Student: The target is a methanol metabolism-related C-type cytochrome from Microvirga.

Its sequence is: MLIACWVTFQAAAQAVRDEDGRYYAENGEPTYHIAQGGQVDWYTFNGYRRYHAACHMCHGPSGEGSMIAPPLLAPLKAMDYAGFQDIVIHGLRTVGPAQQRVMRAMGEDQNVVCNLPDIFVYLKARADGALGQLRPDNHQPKPAAAALNEAACREASRPRR

The starting minibinder is: NEVEAYINTFKSIADKGIRPTAEIRKVIEEEKKKMSKEERAEIVAALKRHAKKRTGKKREILEEYIAILSQ

The two are predicted to dock like this:
Amino acid sequence: MLIACWVTFQAAAQAVRDEDGRYYAENGEPTYHIAQGGQVDWYTFNGYRRYHAACHMCHGPSGEGSMIAPPLLAPLKAMDYAGFQDIVIHGLRTVGPAQQRVMRAMGEDQNVVCNLPDIFVYLKARADGALGQLRPDNHQPKPAAAALNEAACREASRPRR
Amino acid sequence: NEVEAYINTFKSIADKGIRPTAEIRKVIEEEKKKMSKEERAEIVAALKRHAKKRTGKKREILEEYIAILSQ
Repeated sequence: MLIACWVTFQAAAQAVRDEDGRYYAENGEPTYHIAQGGQVDWYTFNGYRRYHAACHMCHGPSGEGSMIAPPLLAPLKAMDYAGFQDIVIHGLRTVGPAQQRVMRAMGEDQNVVCNLPDIFVYLKARADGALGQLRPDNHQPKPAAAALNEAACREASRPRR
Repeated sequence: NEVEAYINTFKSIADKGIRPTAEIRKVIEEEKKKMSKEERAEIVAALKRHAKKRTGKKREILEEYIAILSQ
């Protein structure tokens, strides 16, 4: 009936999955995918893991911020991956007469750099309300080449001398 | 499909000049355990065809990966 036609029209803007199992929006931005039934793409699941390994201590268990780091979810609604990447890699310093905000540059942390799109898509899913705070145990299996791609990223990002 | 993912990954890594370090070899050996005999043969055959289209350092590195996969 009308529901089937409505679903067809809404699917016209859906993310595209590449052969490595990563999802992209129409504009080329990395994005999350959550299937009917709640199954999360593997990179969004990996983003959950990497957020809690690298970001949680400062930004909180749900990205709500803390005394030392701002909330993440509201700003991420308006932030593209390039902007997110720039802040995480280079850090952020806001200096003024009444305040100083500092986020440490993380561009030399391979655990962060080589999983940065995953962290981004996880936080985007959280910011959009598509994913809750809990560990997303219902996720796609790890894609075949994911471990090799990460190992290559770690080698490519090593300081030369 | 998974075969294409491996083929494209090895091509990309070799074209970037990334040689099979000890750490990368370790990961490849774990990935070989997940491949069927037929899948590995298909990957190797495809990479050999791509190596023939390359010269110099890129070909050399791709052939190093082919050798690891063929062991």

Tutor: None of these binders has been made or tested, so every structure and binding effect is a prediction.

Student: Would E2M/I18K tighten or loosen the binder's grip on the target?

Tutor: Loosen it greatly, the prediction says. The binder's Glu2, in helix 1, rests against target Ala144, and its loop residue Ile18 against Ala152 and Glu155. The candidate has no reliable bound structure. Lysine may be a poor substitute for isoleucine's nonpolar packing, but either mutation could be responsible. The starting design remains the template, the best so far, on which new mutations are made.

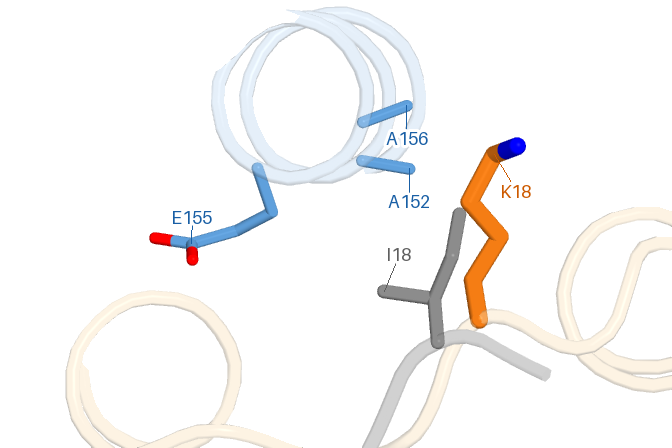
I18K beside target Ala152, Glu155 and Ala156, with the old side chain gray, the new one orange and target residues blue. Only one of the repeated predictions is pictured each time, with dashes for its possible hydrogen bonds; the text goes by what most predictions agree on, which may be fewer bonds.

Student: Is the I13E candidate expected to hold onto the target as well as the template does?

Tutor: No, its predicted hold is far weaker. The binder's Ile13 lies against target Leu148 and Ala152, and with glutamate there, no dependable pose emerges. A carboxylate gives up favourable contact with water when buried, and these nonpolar neighbours probably offer nothing in return.

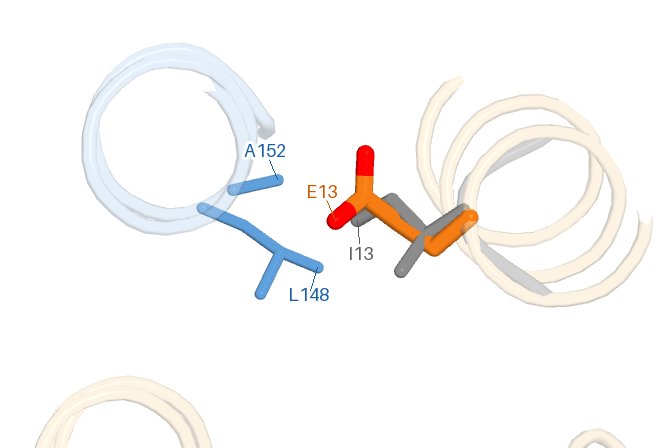
I13E, overlaid on the template's pose, with target Leu148 and Ala152.

Student: Does I28Q leave predicted binding unchanged?

Tutor: No, predicted binding goes down. The binder's Ile28, in helix 2, only grazes target Leu148, and glutamine does the same, so the contacts don't explain the loss. Perhaps a nonpolar residue here supports the binder's own fold.

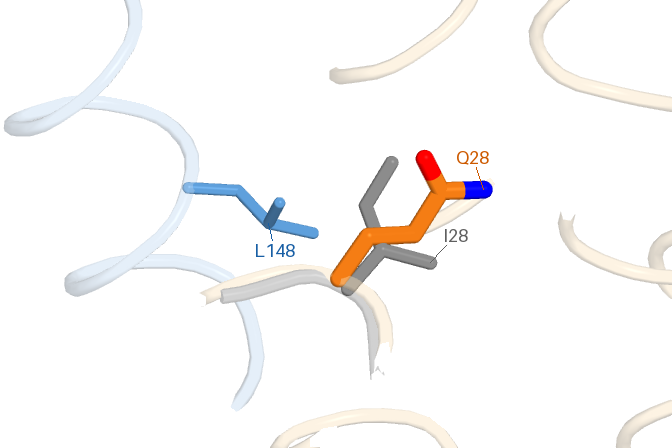
I28Q near target Leu148.

Student: Suppose I claim that Y6Q/I18K and the template should bind about equally in the predictions. True or false?

Tutor: False; the candidate is predicted to bind far worse. The binder's Tyr6 sits against target Ala144 and hydrogen-bonds to its backbone, while Ile18 covers Ala152 and Glu155. The new residues cannot be placed with confidence. Both candidates carrying Lys18 fare badly, which casts suspicion on it without isolating it.

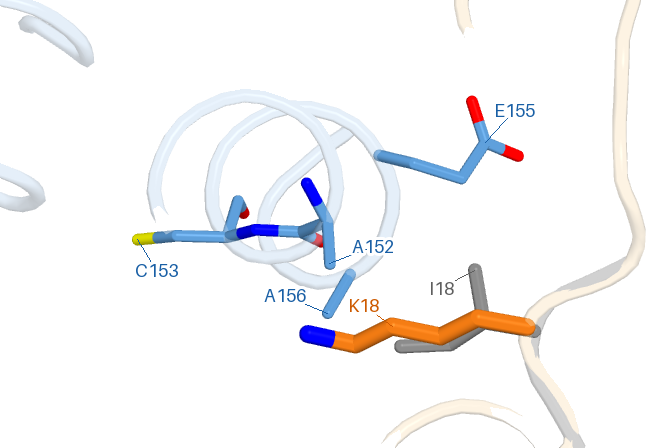
I18K, overlaid on the template's pose, with target Ala152, Cys153, Glu155 and Ala156.

Student: Is the interaction likely to be reinforced by I13M/I24V?

Tutor: No, it is predicted to stay about as it is. At binder position 13, methionine keeps the contact with target Ala152 but gives up Leu148. At 24, in helix 2, the shorter valine keeps Glu155 but gives up Ala151. The binder's Thr9 also leaves target Ala145. The contacts don't show why these losses are tolerated, and the template stays.

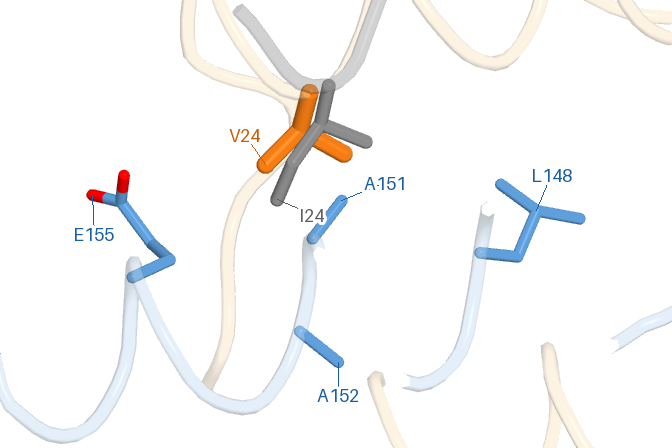
I24V with target Leu148, Ala151, Ala152 and Glu155.

Student: How does T21S affect the computed thermodynamic favourability of binding?

Tutor: It goes up in the prediction, and this candidate becomes the template. The binder's Thr21, in the loop, leans on target Glu155, and so does serine. The gain isn't evident from that contact. Serine keeps the hydroxyl and drops a methyl group, which might let the loop settle more comfortably.

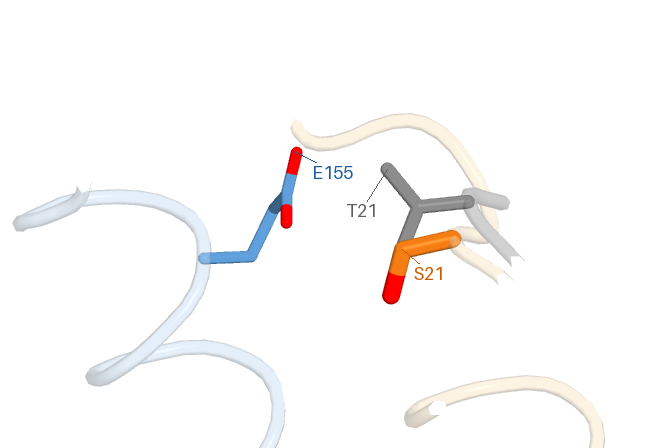
T21S beside target Glu155.

Student: Would N8L/E31Y make the modelled grip tighter or looser?

Tutor: Looser, as modelled. The binder's Asn8 hydrogen-bonds to target Glu19, whereas leucine can only rest against it. At binder position 31, glutamate skims target Ala144, Ala147 and Leu148, while tyrosine presses on Ala144 and Leu148 and hydrogen-bonds to their backbones. The binder's Glu23 also gains contact with Ala151 and a salt bridge to Arg154. Losing Glu19's polar partner may outweigh all this, or the tyrosine may carry a cost of its own.

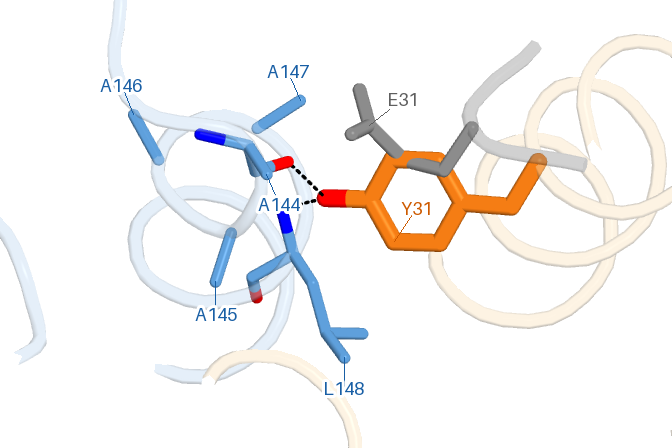
E31Y along the target stretch from Ala144 to Leu148.

Student: With Y6R/N8R, should the binder still hold on as well as before?

Tutor: Yes, and it is predicted to hold even better, so both mutations join the template. Where Asn8 made a hydrogen bond, Arg8 lies along target Glu19, hydrogen-bonds to its backbone and forms salt bridges with Glu19 and Asp20. Tyr6 touches target Ala144 and Leu148 in the outgoing template, and Arg6 keeps only Ala144. The binder's Glu23 gains Ala151 and a salt bridge to Arg154, while its Thr9 loses Ala145. A positive side chain meeting an acidic loop is a plausible cause, though the two mutations come together.

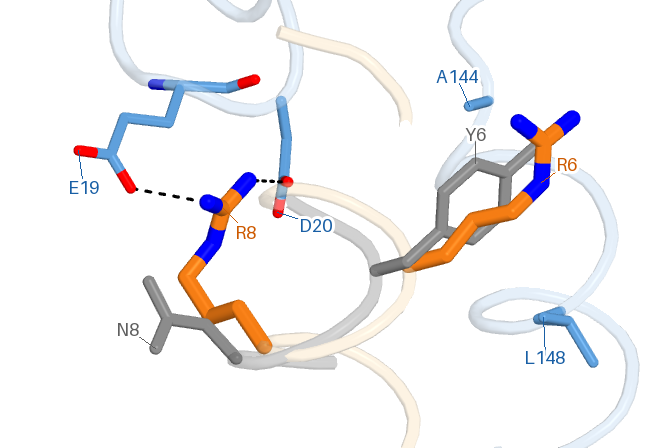
Y6R/N8R with target Glu19, Asp20, Ala144 and Leu148.

Student: Is computed binding unchanged by R8M/I13N?

Tutor: No, computed binding falls sharply, and the bound arrangement becomes uncertain. Methionine cannot make the salt bridges that the binder's Arg8 forms with target Glu19 and Asp20. Asparagine puts a polar amide where Ile13 meets target Leu148 and Ala152. Either mismatch could contribute.

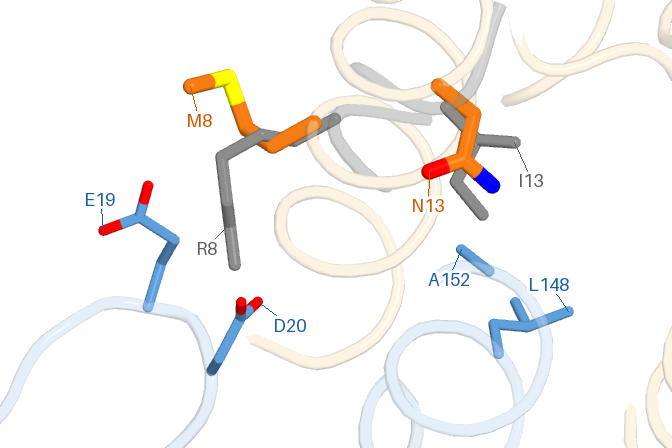
R8M/I13N with target Glu19, Asp20, Leu148 and Ala152.

Student: True or false: F10Y/I28V and the template are expected to bind about equally?

Tutor: False; the candidate is expected to bind worse. The binder's Tyr10 meets target Leu148 as Phe10 does, and Val28 brushes it as Ile28 does. Elsewhere, Arg8 loses its hydrogen bond to the backbone of target Glu19. The added hydroxyl or the smaller valine might shift how the binder's helices sit.

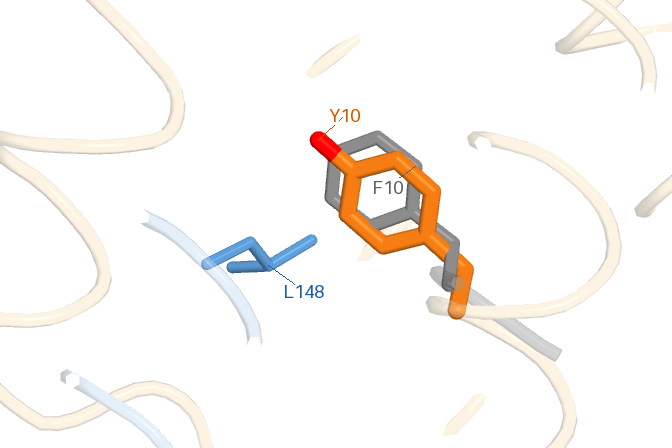
F10Y beside target Leu148.

Student: Is V27F/E31D likely to reinforce the interaction?

Tutor: No, it is predicted to undermine it severely. In the binder's helix 2, Val27 fits against target Ala147 and Leu148, and Glu31 now rests on Leu148 too. The candidate yields no trustworthy pose. A phenyl ring may be too bulky for valine's place, and aspartate has less carbon chain to lay against leucine.

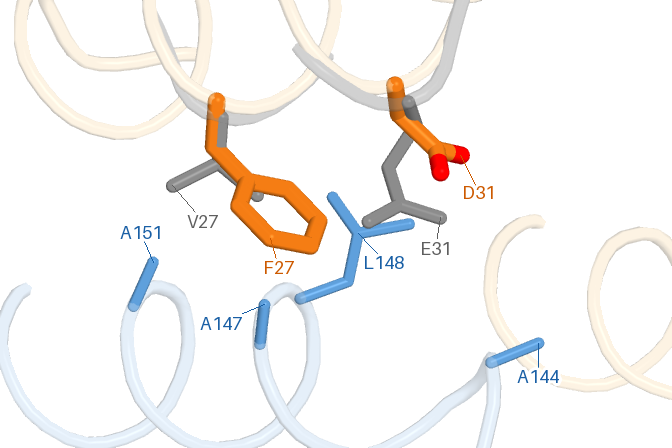
V27F/E31D, overlaid on the template's pose, with target Ala144, Ala147, Leu148 and Ala151.

Student: What does I13L/I18L do to the predicted favourability of binding?

Tutor: It goes down a long way in the prediction. The binder's Ile13 contacts target Leu148 and Ala152, and Ile18 contacts Ala152, Glu155 and Ala156. Where the leucines would sit is unclear. Leucine matches isoleucine in size and is similarly nonpolar, but branches differently, so shape seems to matter at one or both positions.

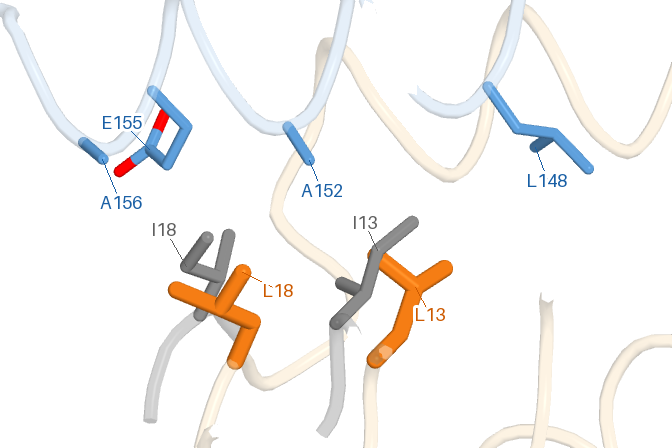
I13L/I18L with target Leu148, Ala152, Glu155 and Ala156.

Student: Would R8E/I13L be expected to tighten or loosen the grip?

Tutor: Loosen it, and by a wide predicted margin. No convincing complex emerges. Glutamate replaces the binder's Arg8 with a charge that probably repels target Glu19 and Asp20. Leucine again replaces Ile13 opposite target Leu148 and Ala152, so the charge reversal cannot take all the blame.

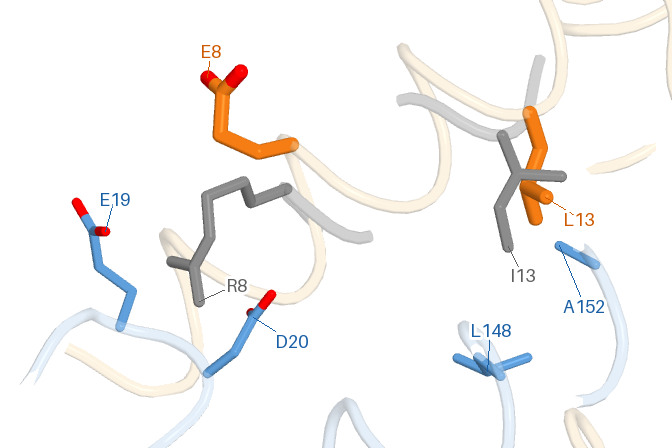
R8E/I13L with target Glu19, Asp20, Leu148 and Ala152.

Student: Does the modelled R8I/V27T candidate hold on as well as the template?

Tutor: No, its modelled hold is much poorer. The binder's Ile8 still touches target Glu19, but arginine's salt bridges and backbone hydrogen bond are gone. Thr27 keeps valine's contacts with target Ala147 and Leu148 while bringing a hydroxyl to that nonpolar patch. The binder's Glu23 also loses Ala151 and its salt bridge to Arg154. Lost charge pairing and misplaced polarity may both count.

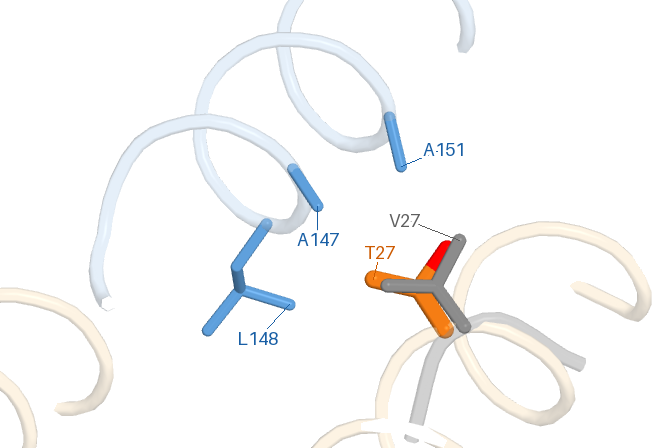
V27T with target Ala147, Leu148 and Ala151.

Student: Does T9A/I13M leave predicted binding where it is?

Tutor: No, predicted binding goes up, making this the new template. The binder's Ala9 touches target Leu148 as Thr9 did, and Met13 keeps Ala152 while releasing Leu148. Farther along the binder, Ser21 trades simple contact with target Glu155 for a hydrogen bond, and Val27 gains Ala151 as Glu23 loses it. This suggests a subtle reseating. Met13 brought no net gain alongside Val24 on an earlier template, and neither mutation here can be credited alone.

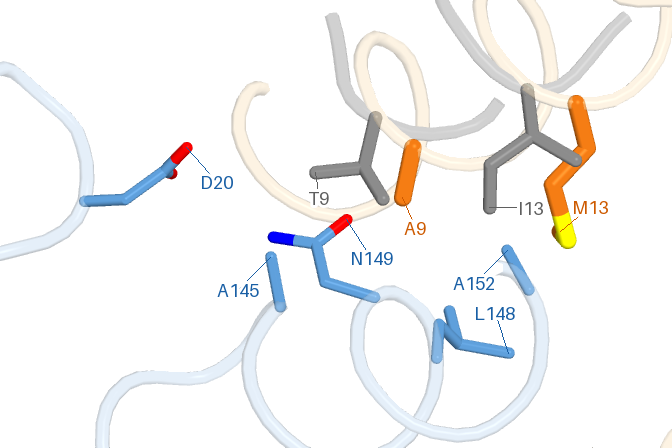
T9A/I13M with target Asp20, Ala145, Leu148, Asn149 and Ala152.

Student: My claim is that R8K/R19H about matches this template in computed binding. True or false?

Tutor: False; its computed binding is worse. The binder's Lys8 retains salt bridges to target Glu19 and Asp20 but lacks arginine's backbone hydrogen bond. The binder's own residue 19, in the loop, hardly reaches target Glu155 as either arginine or histidine, yet nearby Ser21 loses its hydrogen bond to Glu155. Arginine's guanidinium may offer more than charge at position 8, though the loop mutation could also explain the drop.

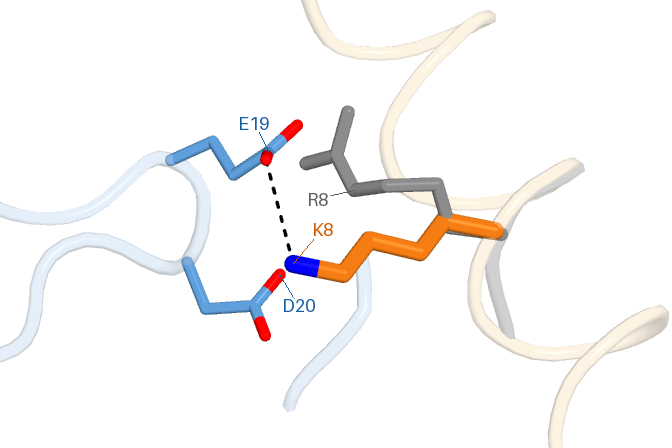
R8K beside target Glu19 and Asp20.

Student: Is R8A likely to strengthen the interaction?

Tutor: No, the prediction is a weaker one. Alanine has no lasting contact with the target, so the binder's links from position 8 to Glu19 and Asp20 vanish. Its Glu23 also loses the salt bridge to target Arg154. As a lone mutation, this is the cleanest evidence that Arg8 contributes.

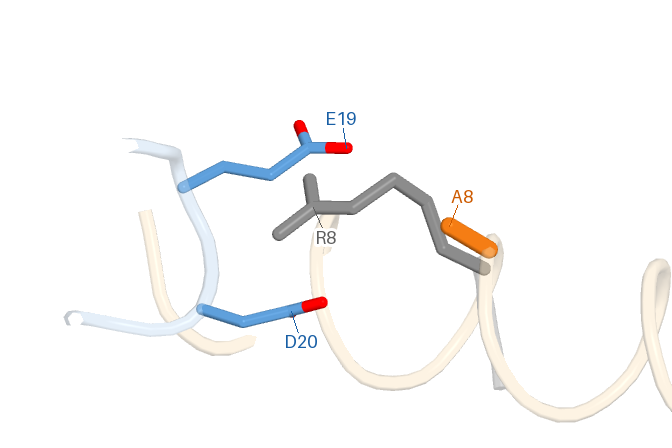
R8A beside target Glu19 and Asp20.

Student: How is the modelled thermodynamic favourability of binding affected by E2D?

Tutor: It is essentially unaffected in the prediction, and the template keeps Glu2. Either acid at this position near the binder's tip rests on target Ala144, which suggests that the contact tolerates a slightly shorter side chain.

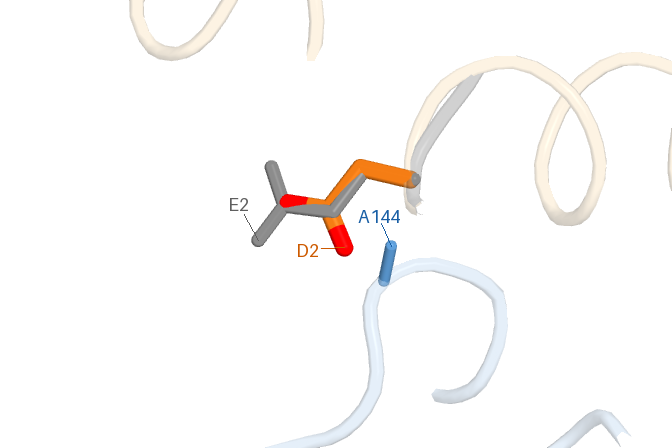
E2D beside target Ala144.

Student: Would R6I/E31M tighten the predicted grip or loosen it?

Tutor: It is predicted to loosen it. In this template, the binder's Arg6 lies against target Ala144 and Leu148, whereas Ile6 meets Ala144 and Ala145. Met31 touches Leu148 as Glu31 does. Elsewhere in the binder, Arg8 loses its hydrogen bond to Glu19's backbone, Ser21 goes from hydrogen-bonding Glu155 to merely touching it, and Glu23 replaces Val27 against Ala151. The mutations may nudge the binder out of its favoured seating.

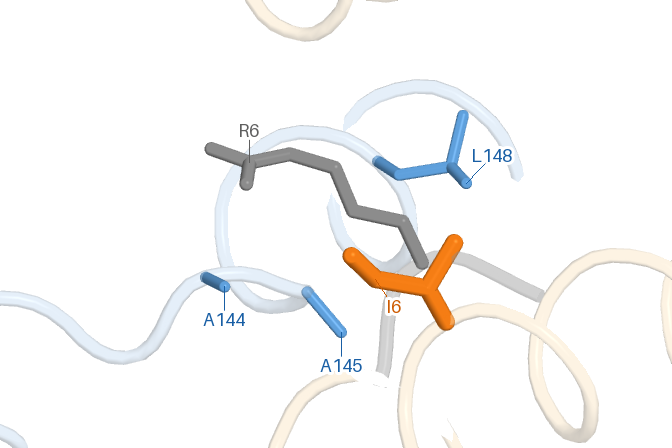
R6I with target Ala144, Ala145 and Leu148.

Student: Which design comes out best overall?

Tutor: The one carrying Y6R/N8R/T9A/I13M/T21S. It is predicted to bind far better than the starting design, and its interface is modelled with confidence.

Its sequence is: NEVEARIRAFKSMADKGIRPSAEIRKVIEEEKKKMSKEERAEIVAALKRHAKKRTGKKREILEEYIAILSQ

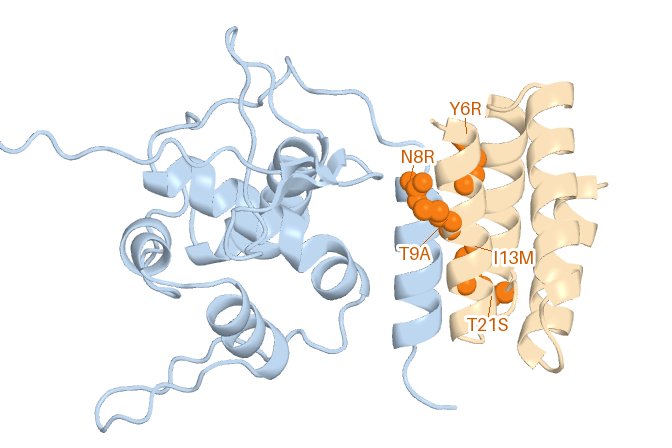
The whole final complex, with the target pale blue, the binder pale orange and the side chains that differ from the start as orange spheres.

Student: So what does this target want from a binder?

Tutor: The predictions favour well-fitted nonpolar side chains against the target helix bearing Ala147, Leu148, Ala151, Ala152 and Ala156. The binder supplies Ala9, Phe10, Met13, Ile18, Ile24 and Val27, with Glu2, Arg6 and Glu31 adding contact around target Ala144 and Leu148. They also favour polar partners for the target's charged residues: arginine at binder position 8 for Glu19 and Asp20, and serine at 21 for Glu155. The binder's Glu23 pairs with Arg154, though it is never varied.

They argue against glutamate at binder position 13, glutamine at 28 and giving up Arg8. On the less certain evidence of paired mutations, they also discourage asparagine or leucine at 13, lysine or leucine at 18, and a bulky or polar residue at 27. Extra contacts or extra nonpolar surface alone do not ensure a predicted gain, since shape and charge apparently have to match as well.